A binder for peptide deformylase, the enzyme that removes the formyl group from newly made proteins, has to satisfy a chemically mixed site, where acidic side chains and exposed backbone lie beside nonpolar patches. Covering those patches sheds water favorably, but any polar group buried along the way needs a new partner.

The target sequence was: MLRQKAVEVTTVTAEIHELAKEMLETMHVEGGVGLAAEQVGRTERMFIVDIPVDSDVGDDGVRENPAVDMPLVFINPKITGHTDDVQIGPEGCLSFPDIFANVERWYEVDAQYIDLDGFPKTIHAKGLLARAIQHELDHLNGILLVDRMSHVKKVALSGKLKRLVKETKKAL

The starting design, an 80-residue minibinder with a long N-terminal loop ahead of its helices, was: RRLRLADDAGFIAADPLAFVRRLLRRFGRRIDGLERFRRLIARMEELRRRKLFKRYRRLSYEVVDAFAEEFLRALARAAQ

Structure prediction before any mutation:
């Protein structure tokens, strides 16, 4: 499941609406700002994003995505463009006993998707929203967090992390 | 209704220190060396409360890195 690519949604049904609602509730309970259907054992090519206004600010306190209304449901999303600027920030993975690392992502991306009403949409995203879109799209494409960690951090963690995950699952 | 998360679920939090708080809550009393981060988190919360967002964000990344390294070392000690 983890490395499998998600399956495109051909029709936005009532079942898709219910899945999106349940994913939002699940994400909010867990304290996240994004969640892909794969993370709840589904195969649909969709994810949700809901970023609090207070978290959509850059270093200067100015909103980065002021025209975007949350929550967002992305169905069949695709990144269509990006600028060259990058950002580094924390992302986690529950597979490695709540392990997290700072991950490099594009600062700005353009994306296309289908919304819950079945309409094609485009979005230009910056900052945490751009990070969330890239993170969740990785899940839909079967890309794991460890594939995105910096080379130095990955080398330091890979051997010990695999052993510790195995031991802590048995101990905890 | 809440869905069951897969064991391999990735996670992005609105606050970089959310991961640190989560792990301190679950493991802080069980694993030596992690308690000092509670005081550091409290100081970081003061920066956020004072709306010193640039300083908060920069220092939070440093705290995330330091905690991740200490957490892994602590797990290694517990595993022998």
């Amino acid at each position: 499941m983890l490395r499998q690519k998600a399956v495109e949604v051909t029709t936005v049904t009532a079942e898709i609406h219910e899945l999106a609602k349940e994913m939002l509730e699940t994400m909010h309970v867990e304290g996240g700002v994004g969640l892909a259907a794969e993370q709840v054992g589904r195969t649909e090519r969709m994810f949700i994003v809901d970023i609090p206004v207070d978290s959509d600010v850059g270093d200067d306190g100015v909103r980065e995505n002021p025209a975007v209304d949350m929550p967002l449901v992305f169905i069949n999303p695709k990144i269509t463009g990006h600028t060259d600027d990058v950002q580094i920030g924390p992302e986690g993975c529950l597979s490695f006993p709540d392990i997290f690392a700072n991950v490099e992502r594009w600062y700005e991306v353009d994306a296309q998707y289908i919304d819950l009403d079945g309409f094609p949409k485009t979005i230009h995203a910056k900052g945490l929203l751009a990070r969330a879109i890239q993170h969740e799209l990785d899940h839909l494409n079967g890309i794991l967090l460890v594939d995105r960690m910096s080379h130095v951090k990955k080398v330091a963690l890979s051997g010990k992390l695999k052993r510790l995950v195995k031991e802590t699952k048995k101990a905890l | 209704r809440r869905l069951r998360l897969a064991d391999d679920a990735g996670f992005i939090a609105a606050d970089p220190l959310a991961f640190v708080r989560r792990l301190l809550r679950r493991f802080g009393r069980r694993i030596d060396g992690l308690e000092r981060f509670r005081r550091l988190i409290a100081r970081m919360e003061e920066l956020r409360r004072r709306k010193l967002f640039k300083r908060y964000r920069r220092l939070s990344y440093e705290v995330v890195d330091a905690f991740a390294e200490e957490f892994l070392r602590a797990l290694a000690r517990a595993a022998q």

Every structure and binding outcome here was computed rather than measured. Each variant was made from, and compared with, the best design up to that point, called the parent sequence.

## p.Phe11Glu

Binder Phe11, in the loop, lay against target Gly31, Gly32 and Gly92, sharing a backbone hydrogen bond with the last. The p.Phe11Glu variant was predicted to perform worse than the parent sequence. It could not be placed reliably, but a carboxylate would plausibly be costly to bury against glycines.

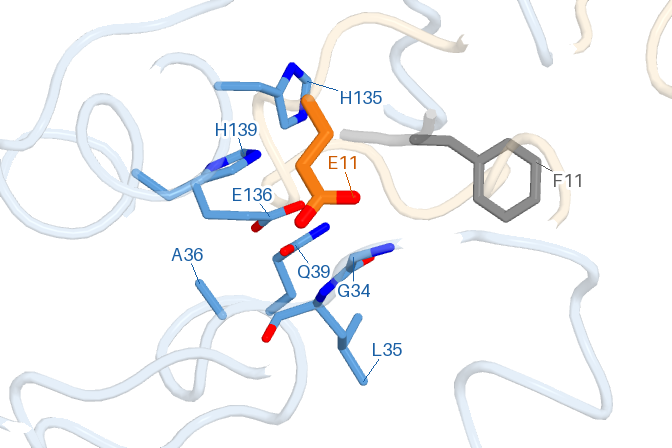
The p.Phe11Glu edit overlaid on the parent pose near target Gln39, His135 and Glu136, with the old side chain gray, the new one orange and target residues blue. Each close-up shows one of several predicted models, with close polar atoms joined by dashes; the text goes by what most predictions agree on, which may be fewer bonds.

## p.Leu3Ser

The edit p.Leu3Ser replaced a binder leucine that rested on target Glu22, Met23 and Val40. Predicted binding was impaired. No dependable pose emerged; serine was probably too small and polar to cover this patch.

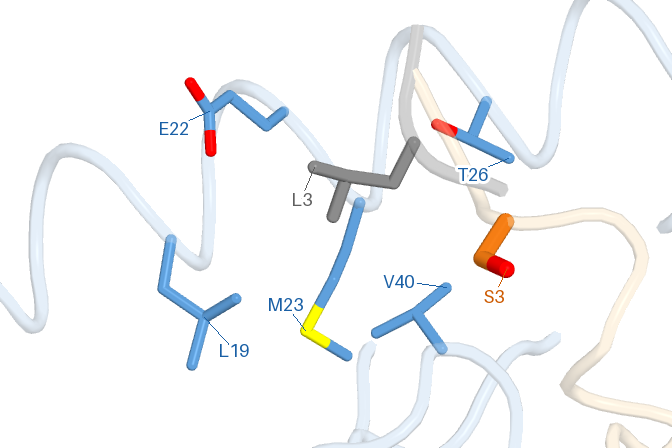
The p.Leu3Ser edit overlaid on the parent pose beside target Glu22, Met23 and Val40.

## p.Arg1Phe

Binder Arg1 formed a salt bridge with target Glu22. With p.Arg1Phe, modelled binding deteriorated. The new contacts were uncertain, although a neutral ring could not have kept the charge pairing, which may explain the loss.

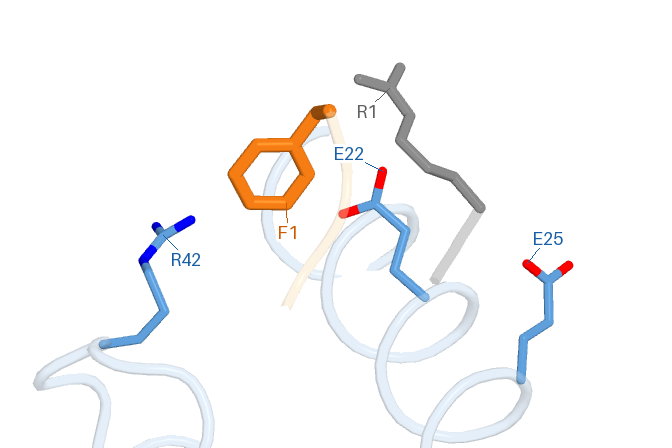
The p.Arg1Phe edit overlaid on the parent pose near target Glu22, Glu25 and Arg42.

## p.Ala68Leu

Ala68, in the binder's third helix, touched target Phe100. The p.Ala68Leu variant was predicted to perform on par with the parent sequence and was not kept. Its pose was unresolved, leaving no structural account of why extra bulk made no difference.

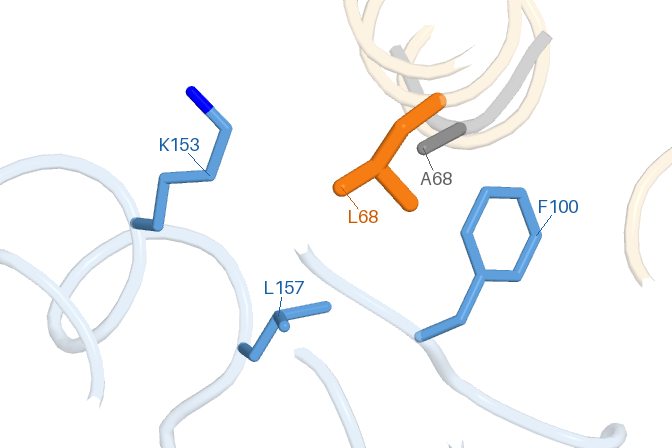
The p.Ala68Leu edit with target Phe100, Lys153 and Leu157.

## p.Arg57Val

The edit p.Arg57Val removed a third-helix arginine that paired with target Asp59 and hydrogen-bonded to the backbone of target Val57. The computed result was weaker binding. No trustworthy pose was obtained, but valine can supply neither interaction, a likely reason for the decline.

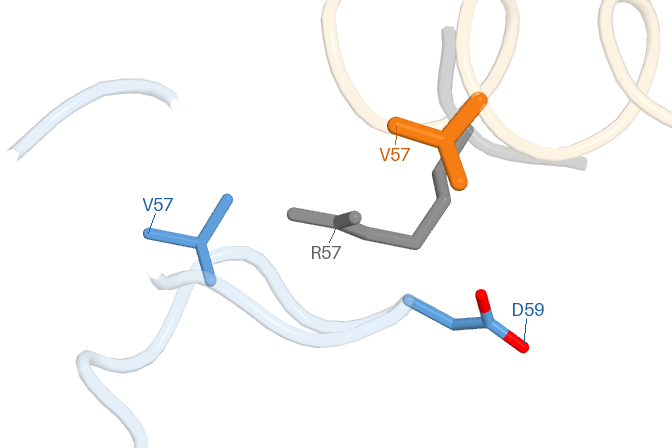
The p.Arg57Val edit with target Val57 and Asp59.

## p.Ala14Pro

Binder Ala14, in the loop just before the first helix, touched target Pro52. With p.Ala14Pro, predicted binding improved greatly, and the variant became the parent sequence.

Proline kept that contact, reached target Val33 and made a hydrogen bond through its backbone to target Ser55. Elsewhere, binder Phe53, Val64 and Phe71 gained contacts with target Asp59, Asn102 and Phe100, respectively, while some packing on target Pro90, Gly92 and Asp98 was lost. Proline restricts backbone rotation, so it may have held the loop in a shape suited to the site while adding nonpolar surface.

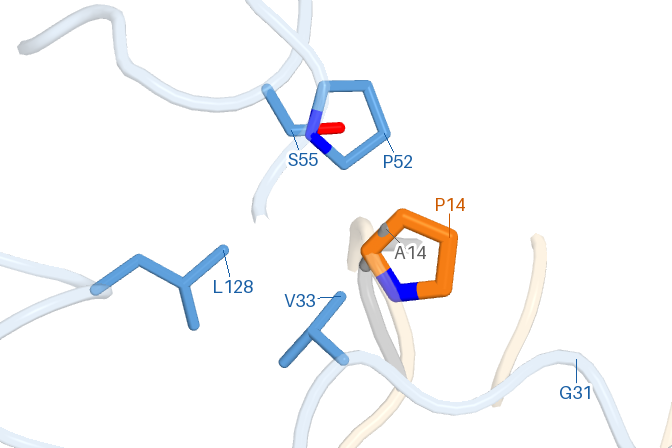
The p.Ala14Pro edit with target Val33, Pro52 and Ser55.

## p.Ile12Gln + p.Glu69Asn

Binder Ile12 sat among target Val33, Glu91, Arg131 and His135, whereas Glu69, in the third helix, only grazed target Lys160. The p.Ile12Gln + p.Glu69Asn variant was predicted to perform far worse than the parent sequence. It had no reliable pose. Making the enclosed isoleucine polar seemed the likelier cause, but neither edit was tested alone.

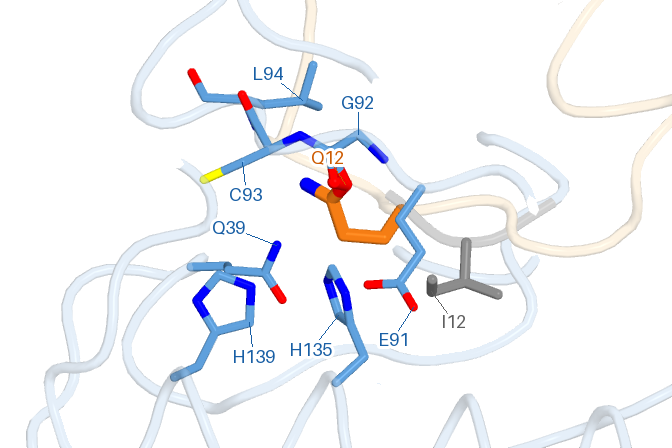
The p.Ile12Gln edit with target Glu91, Cys93 and His135.

## p.Phe11Ser + p.Pro16Met

The pair p.Phe11Ser + p.Pro16Met replaced the binder ring lying on target Gly31, Gly32 and Leu94, and a first-helix proline that skimmed target Pro90. Modelled binding was severely impaired. The complex was poorly defined; loss of the ring would fit the earlier glutamate result, though methionine may have contributed.

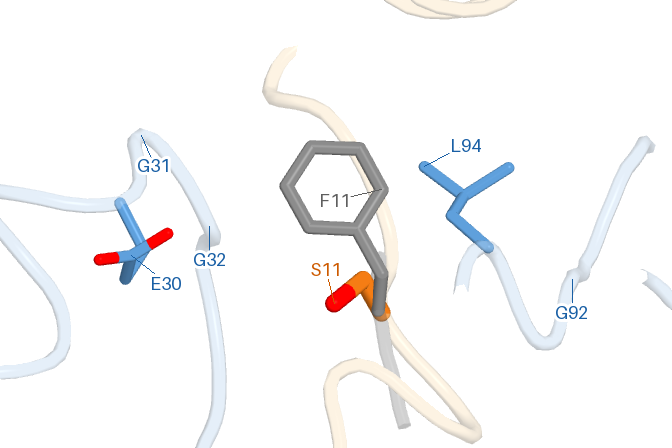
The p.Phe11Ser edit with target Gly31, Gly32, Gly92 and Leu94.

## p.Leu3Phe + p.Arg57Lys

Binder Leu3 covered target Glu22, Met23 and Val40, and binder Arg57 paired with target Asp59. With p.Leu3Phe + p.Arg57Lys, predicted binding deteriorated sharply. Yet phenylalanine kept the leucine's contacts and added target Leu19, and lysine preserved the salt bridge. Binder Tyr61 and Val64 lost interactions with target Asn102, but other contacts were gained, and the changes did not readily explain so large a decline.

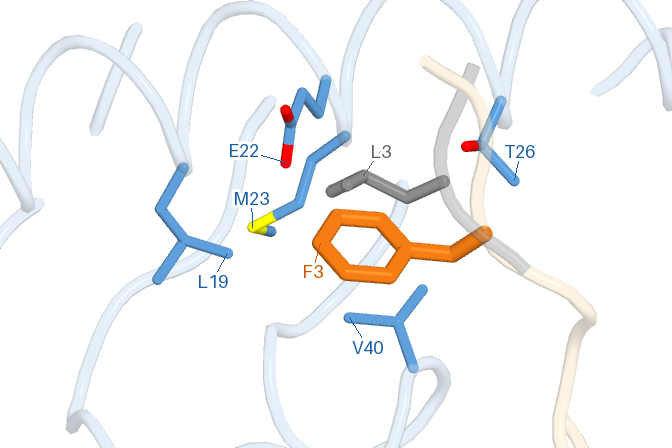
The p.Leu3Phe edit with target Leu19, Glu22, Met23 and Val40.

## p.Phe11Gln

The single edit p.Phe11Gln substituted an amide for the ring contacting target Gly31, Gly32 and Leu94. This variant was predicted to perform far worse than the parent sequence. Glutamine retained the backbone hydrogen bond to target Gly92 and the Leu94 contact, but no longer covered Gly31 and Gly32. Backbone pairing thus appeared insufficient without a flat ring, which can lie close against residues that lack side chains.

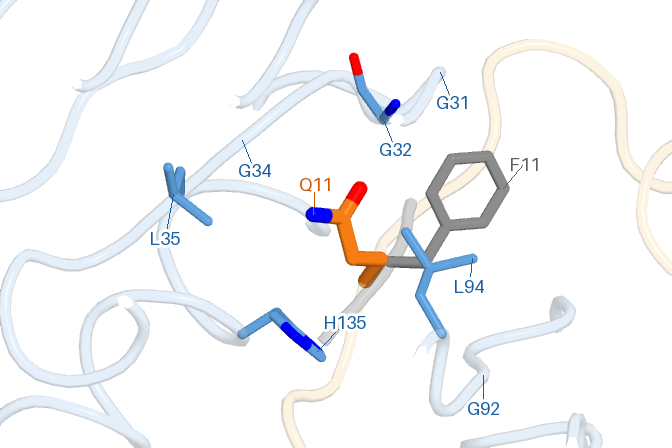
The p.Phe11Gln edit with target Gly31, Gly32, Gly92 and Leu94.

## p.Arg73Phe + p.Gln80Leu

The edits p.Arg73Phe + p.Gln80Leu altered the binder's third helix and C-terminus, at positions with no persistent target contact. A large impairment of computed binding followed. No pose could be assigned with confidence, and the contacts offered no explanation. Exposed hydrophobic groups may have disturbed the binder itself.

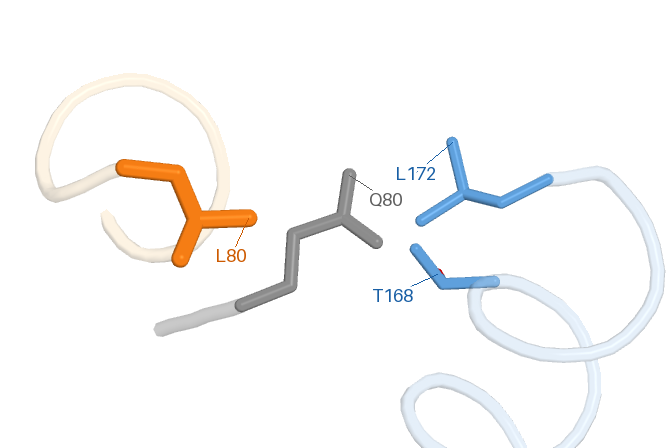
The p.Gln80Leu edit overlaid on the parent pose, with target Thr168 and Leu172.

## p.Gln80Glu

The edit p.Gln80Glu made the same unengaged terminal residue acidic. Predicted binding remained about the same, and the parent sequence was retained. Glutamate also found no lasting partner, presumably staying in solvent.

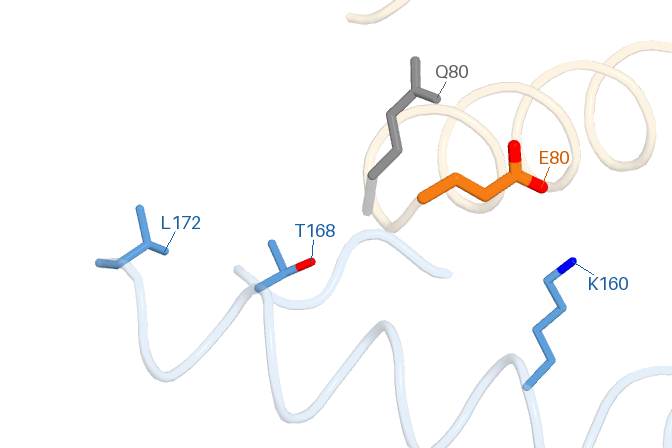
The p.Gln80Glu edit with target Lys160, Thr168 and Leu172.

## p.Phe53Trp

Phe53, in the binder's third helix, leaned on Asp59 and Gly61 of a target loop. The p.Phe53Trp variant was predicted to perform better than the parent sequence and replaced it.

Tryptophan lay against target Val57 and Asp59, and binder Arg57 gained a hydrogen bond to the backbone of target Gly58. The larger ring probably seated this loop better, outweighing a lost salt bridge between binder Arg22 and target Glu30.

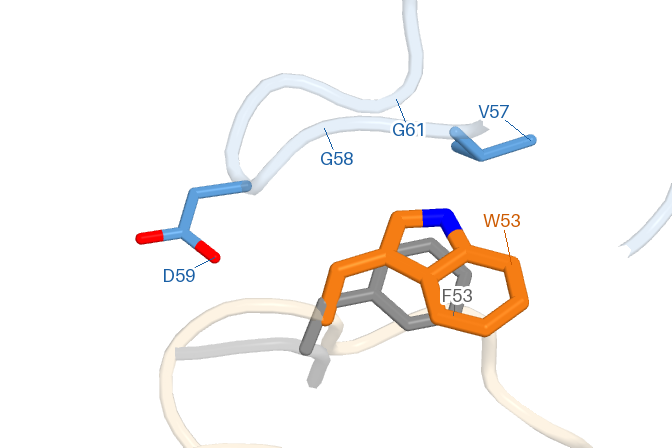
The p.Phe53Trp edit with target Val57, Gly58, Asp59 and Gly61.

## p.Arg22Ser

The edit p.Arg22Ser shortened a first-helix residue that still hydrogen-bonded to the backbone of target Glu30. Modelled binding was greatly impaired. Serine made no stable contact, and binder Arg26 lost its hydrogen bond to the backbone of target Leu94. The reach of arginine therefore seemed to matter even without its salt bridge.

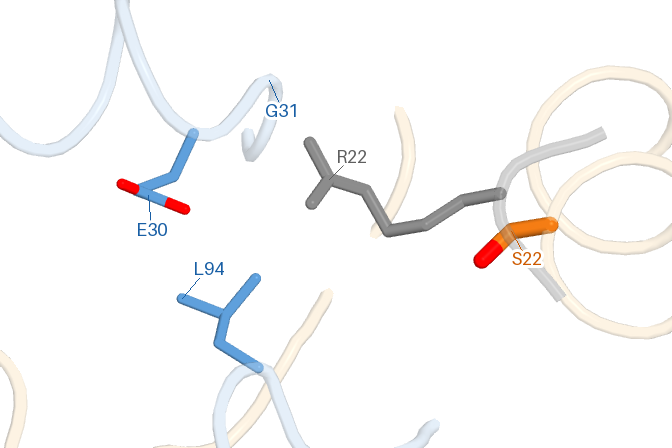
The p.Arg22Ser edit with target Glu30, Gly31 and Leu94.

## p.Phe19Asp

Phe19, in the binder's first helix, nestled against target Pro90, Glu91, Gly92 and Phe100. With p.Phe19Asp, predicted binding deteriorated greatly. Although the pose was indeterminate, aspartate probably both sacrificed nonpolar packing and brought a like charge near target Glu91.

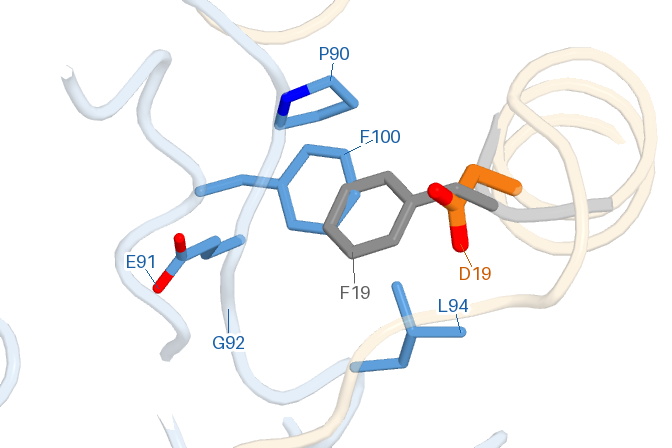
The p.Phe19Asp edit with target Pro90, Glu91, Gly92 and Phe100.

## p.Phe27Leu + p.Tyr61Leu

Binder Phe27, in the first helix, contacted target Asp98 and Phe100, while binder Tyr61, in the third, contacted target Ile88 and Asn102. The p.Phe27Leu + p.Tyr61Leu variant was predicted to outperform the parent sequence, and both edits were carried forward.

The leucines preserved those contacts, and Leu27 also reached target Pro97. Binder Asp7 gained packing on target Phe96, and binder Val64 met target Phe100 as binder Phe71 left it. Smaller nonpolar side chains may have let the helices settle more closely, but the benefit could not be assigned to either edit.

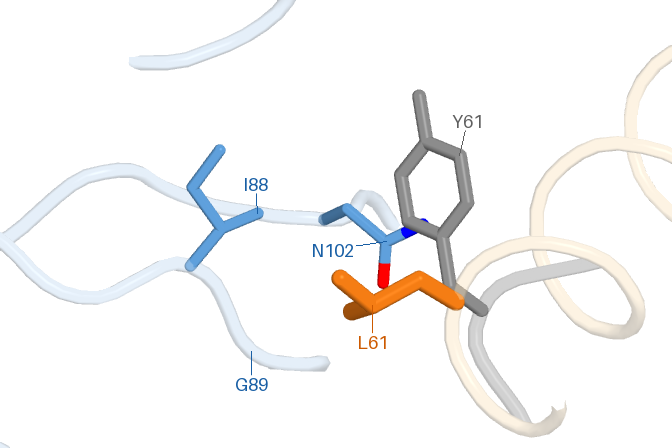
The p.Tyr61Leu edit with target Ile88, Gly89 and Asn102.

## p.Phe11Tyr

The edit p.Phe11Tyr added a hydroxyl to the ring that now touched target Gly31, Gly32, Gly92, Cys93 and Leu94. There was essentially no net effect on computed binding, and the edit was not kept. Tyrosine held all these contacts except Gly31, supporting the inference that an aromatic ring was what glutamate, serine and glutamine had lacked.

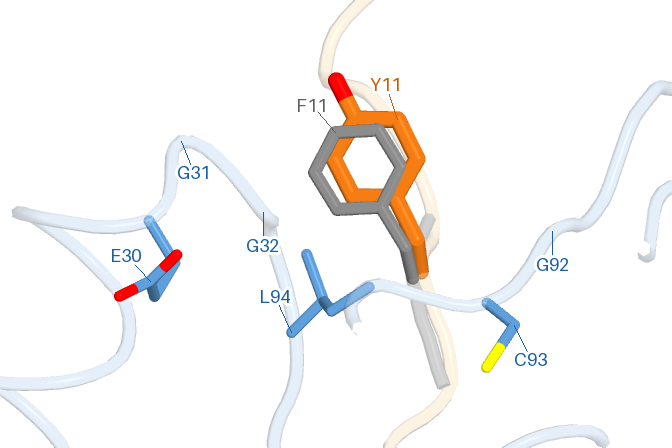
The p.Phe11Tyr edit with target Gly31, Gly32, Gly92, Cys93 and Leu94.

## p.Leu3Phe + p.Arg57Asp

Binder Leu3 still rested on target Glu22, Met23 and Val40, while binder Arg57 engaged target Asp59 and the backbone of Val57 and Gly58. With p.Leu3Phe + p.Arg57Asp, predicted binding deteriorated severely.

Phenylalanine reached target Leu19 but lost Met23 and the hydrogen bond to target Thr26. The new aspartate scarcely met target Asp59, and binder Trp53 shifted from target Val57 to Gly61. Repulsion between the aspartates was plausible, but p.Leu3Phe had also fared poorly alongside a charge-preserving lysine, so either edit could have been responsible.

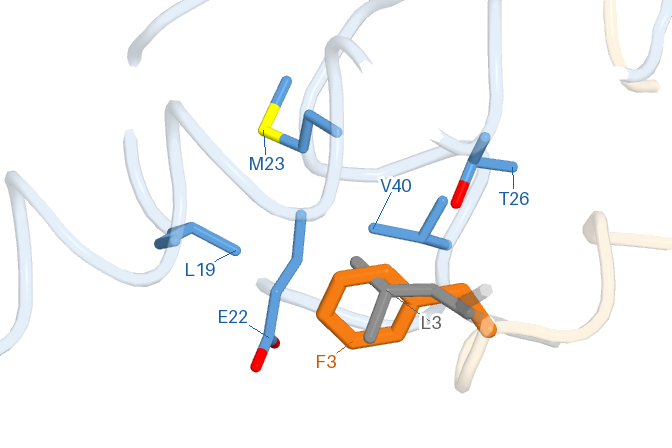
The p.Leu3Phe edit with target Leu19, Met23, Thr26 and Val40.

## The resulting design and the preferences of the site

The best design carried p.Ala14Pro + p.Phe27Leu + p.Phe53Trp + p.Tyr61Leu and was predicted to bind far better than the starting design.

Its sequence was: RRLRLADDAGFIAPDPLAFVRRLLRRLGRRIDGLERFRRLIARMEELRRRKLWKRYRRLSLEVVDAFAEEFLRALARAAQ

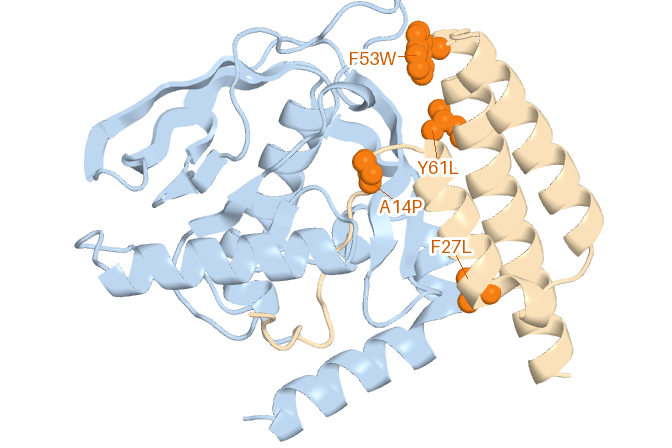
The whole final complex, with the target pale blue, the binder pale orange and side chains that differ from the start as orange spheres.

The predictions favored a binder loop that paired its backbone with target Val33, Gln39, Gly92 and Leu94. Within that loop, they favored an aromatic ring at position 11 and proline at 14, which gave the largest single gain. Leucine at 3 and isoleucine at 12 supplied nonpolar packing, although the evidence for isoleucine came from a double edit.

On the binder's helices, they favored Phe19 against target Pro90 and Phe100, Trp53 against the target loop bearing Asp59, and leucines at 27 and 61, supported only as a pair. Arginines at binder positions 1, 22 and 57 appeared well suited to the carboxylates or backbone around target Glu22, Glu30 and Asp59, respectively.

The predictions disfavored polar or charged replacements at binder positions 3, 11, 19 and probably 12, as well as every variant lacking one of those arginines. Both variants with phenylalanine at 3 fared poorly, as did the one that made positions 73 and 80 hydrophobic, so even residues without target contacts could not be assumed free to change.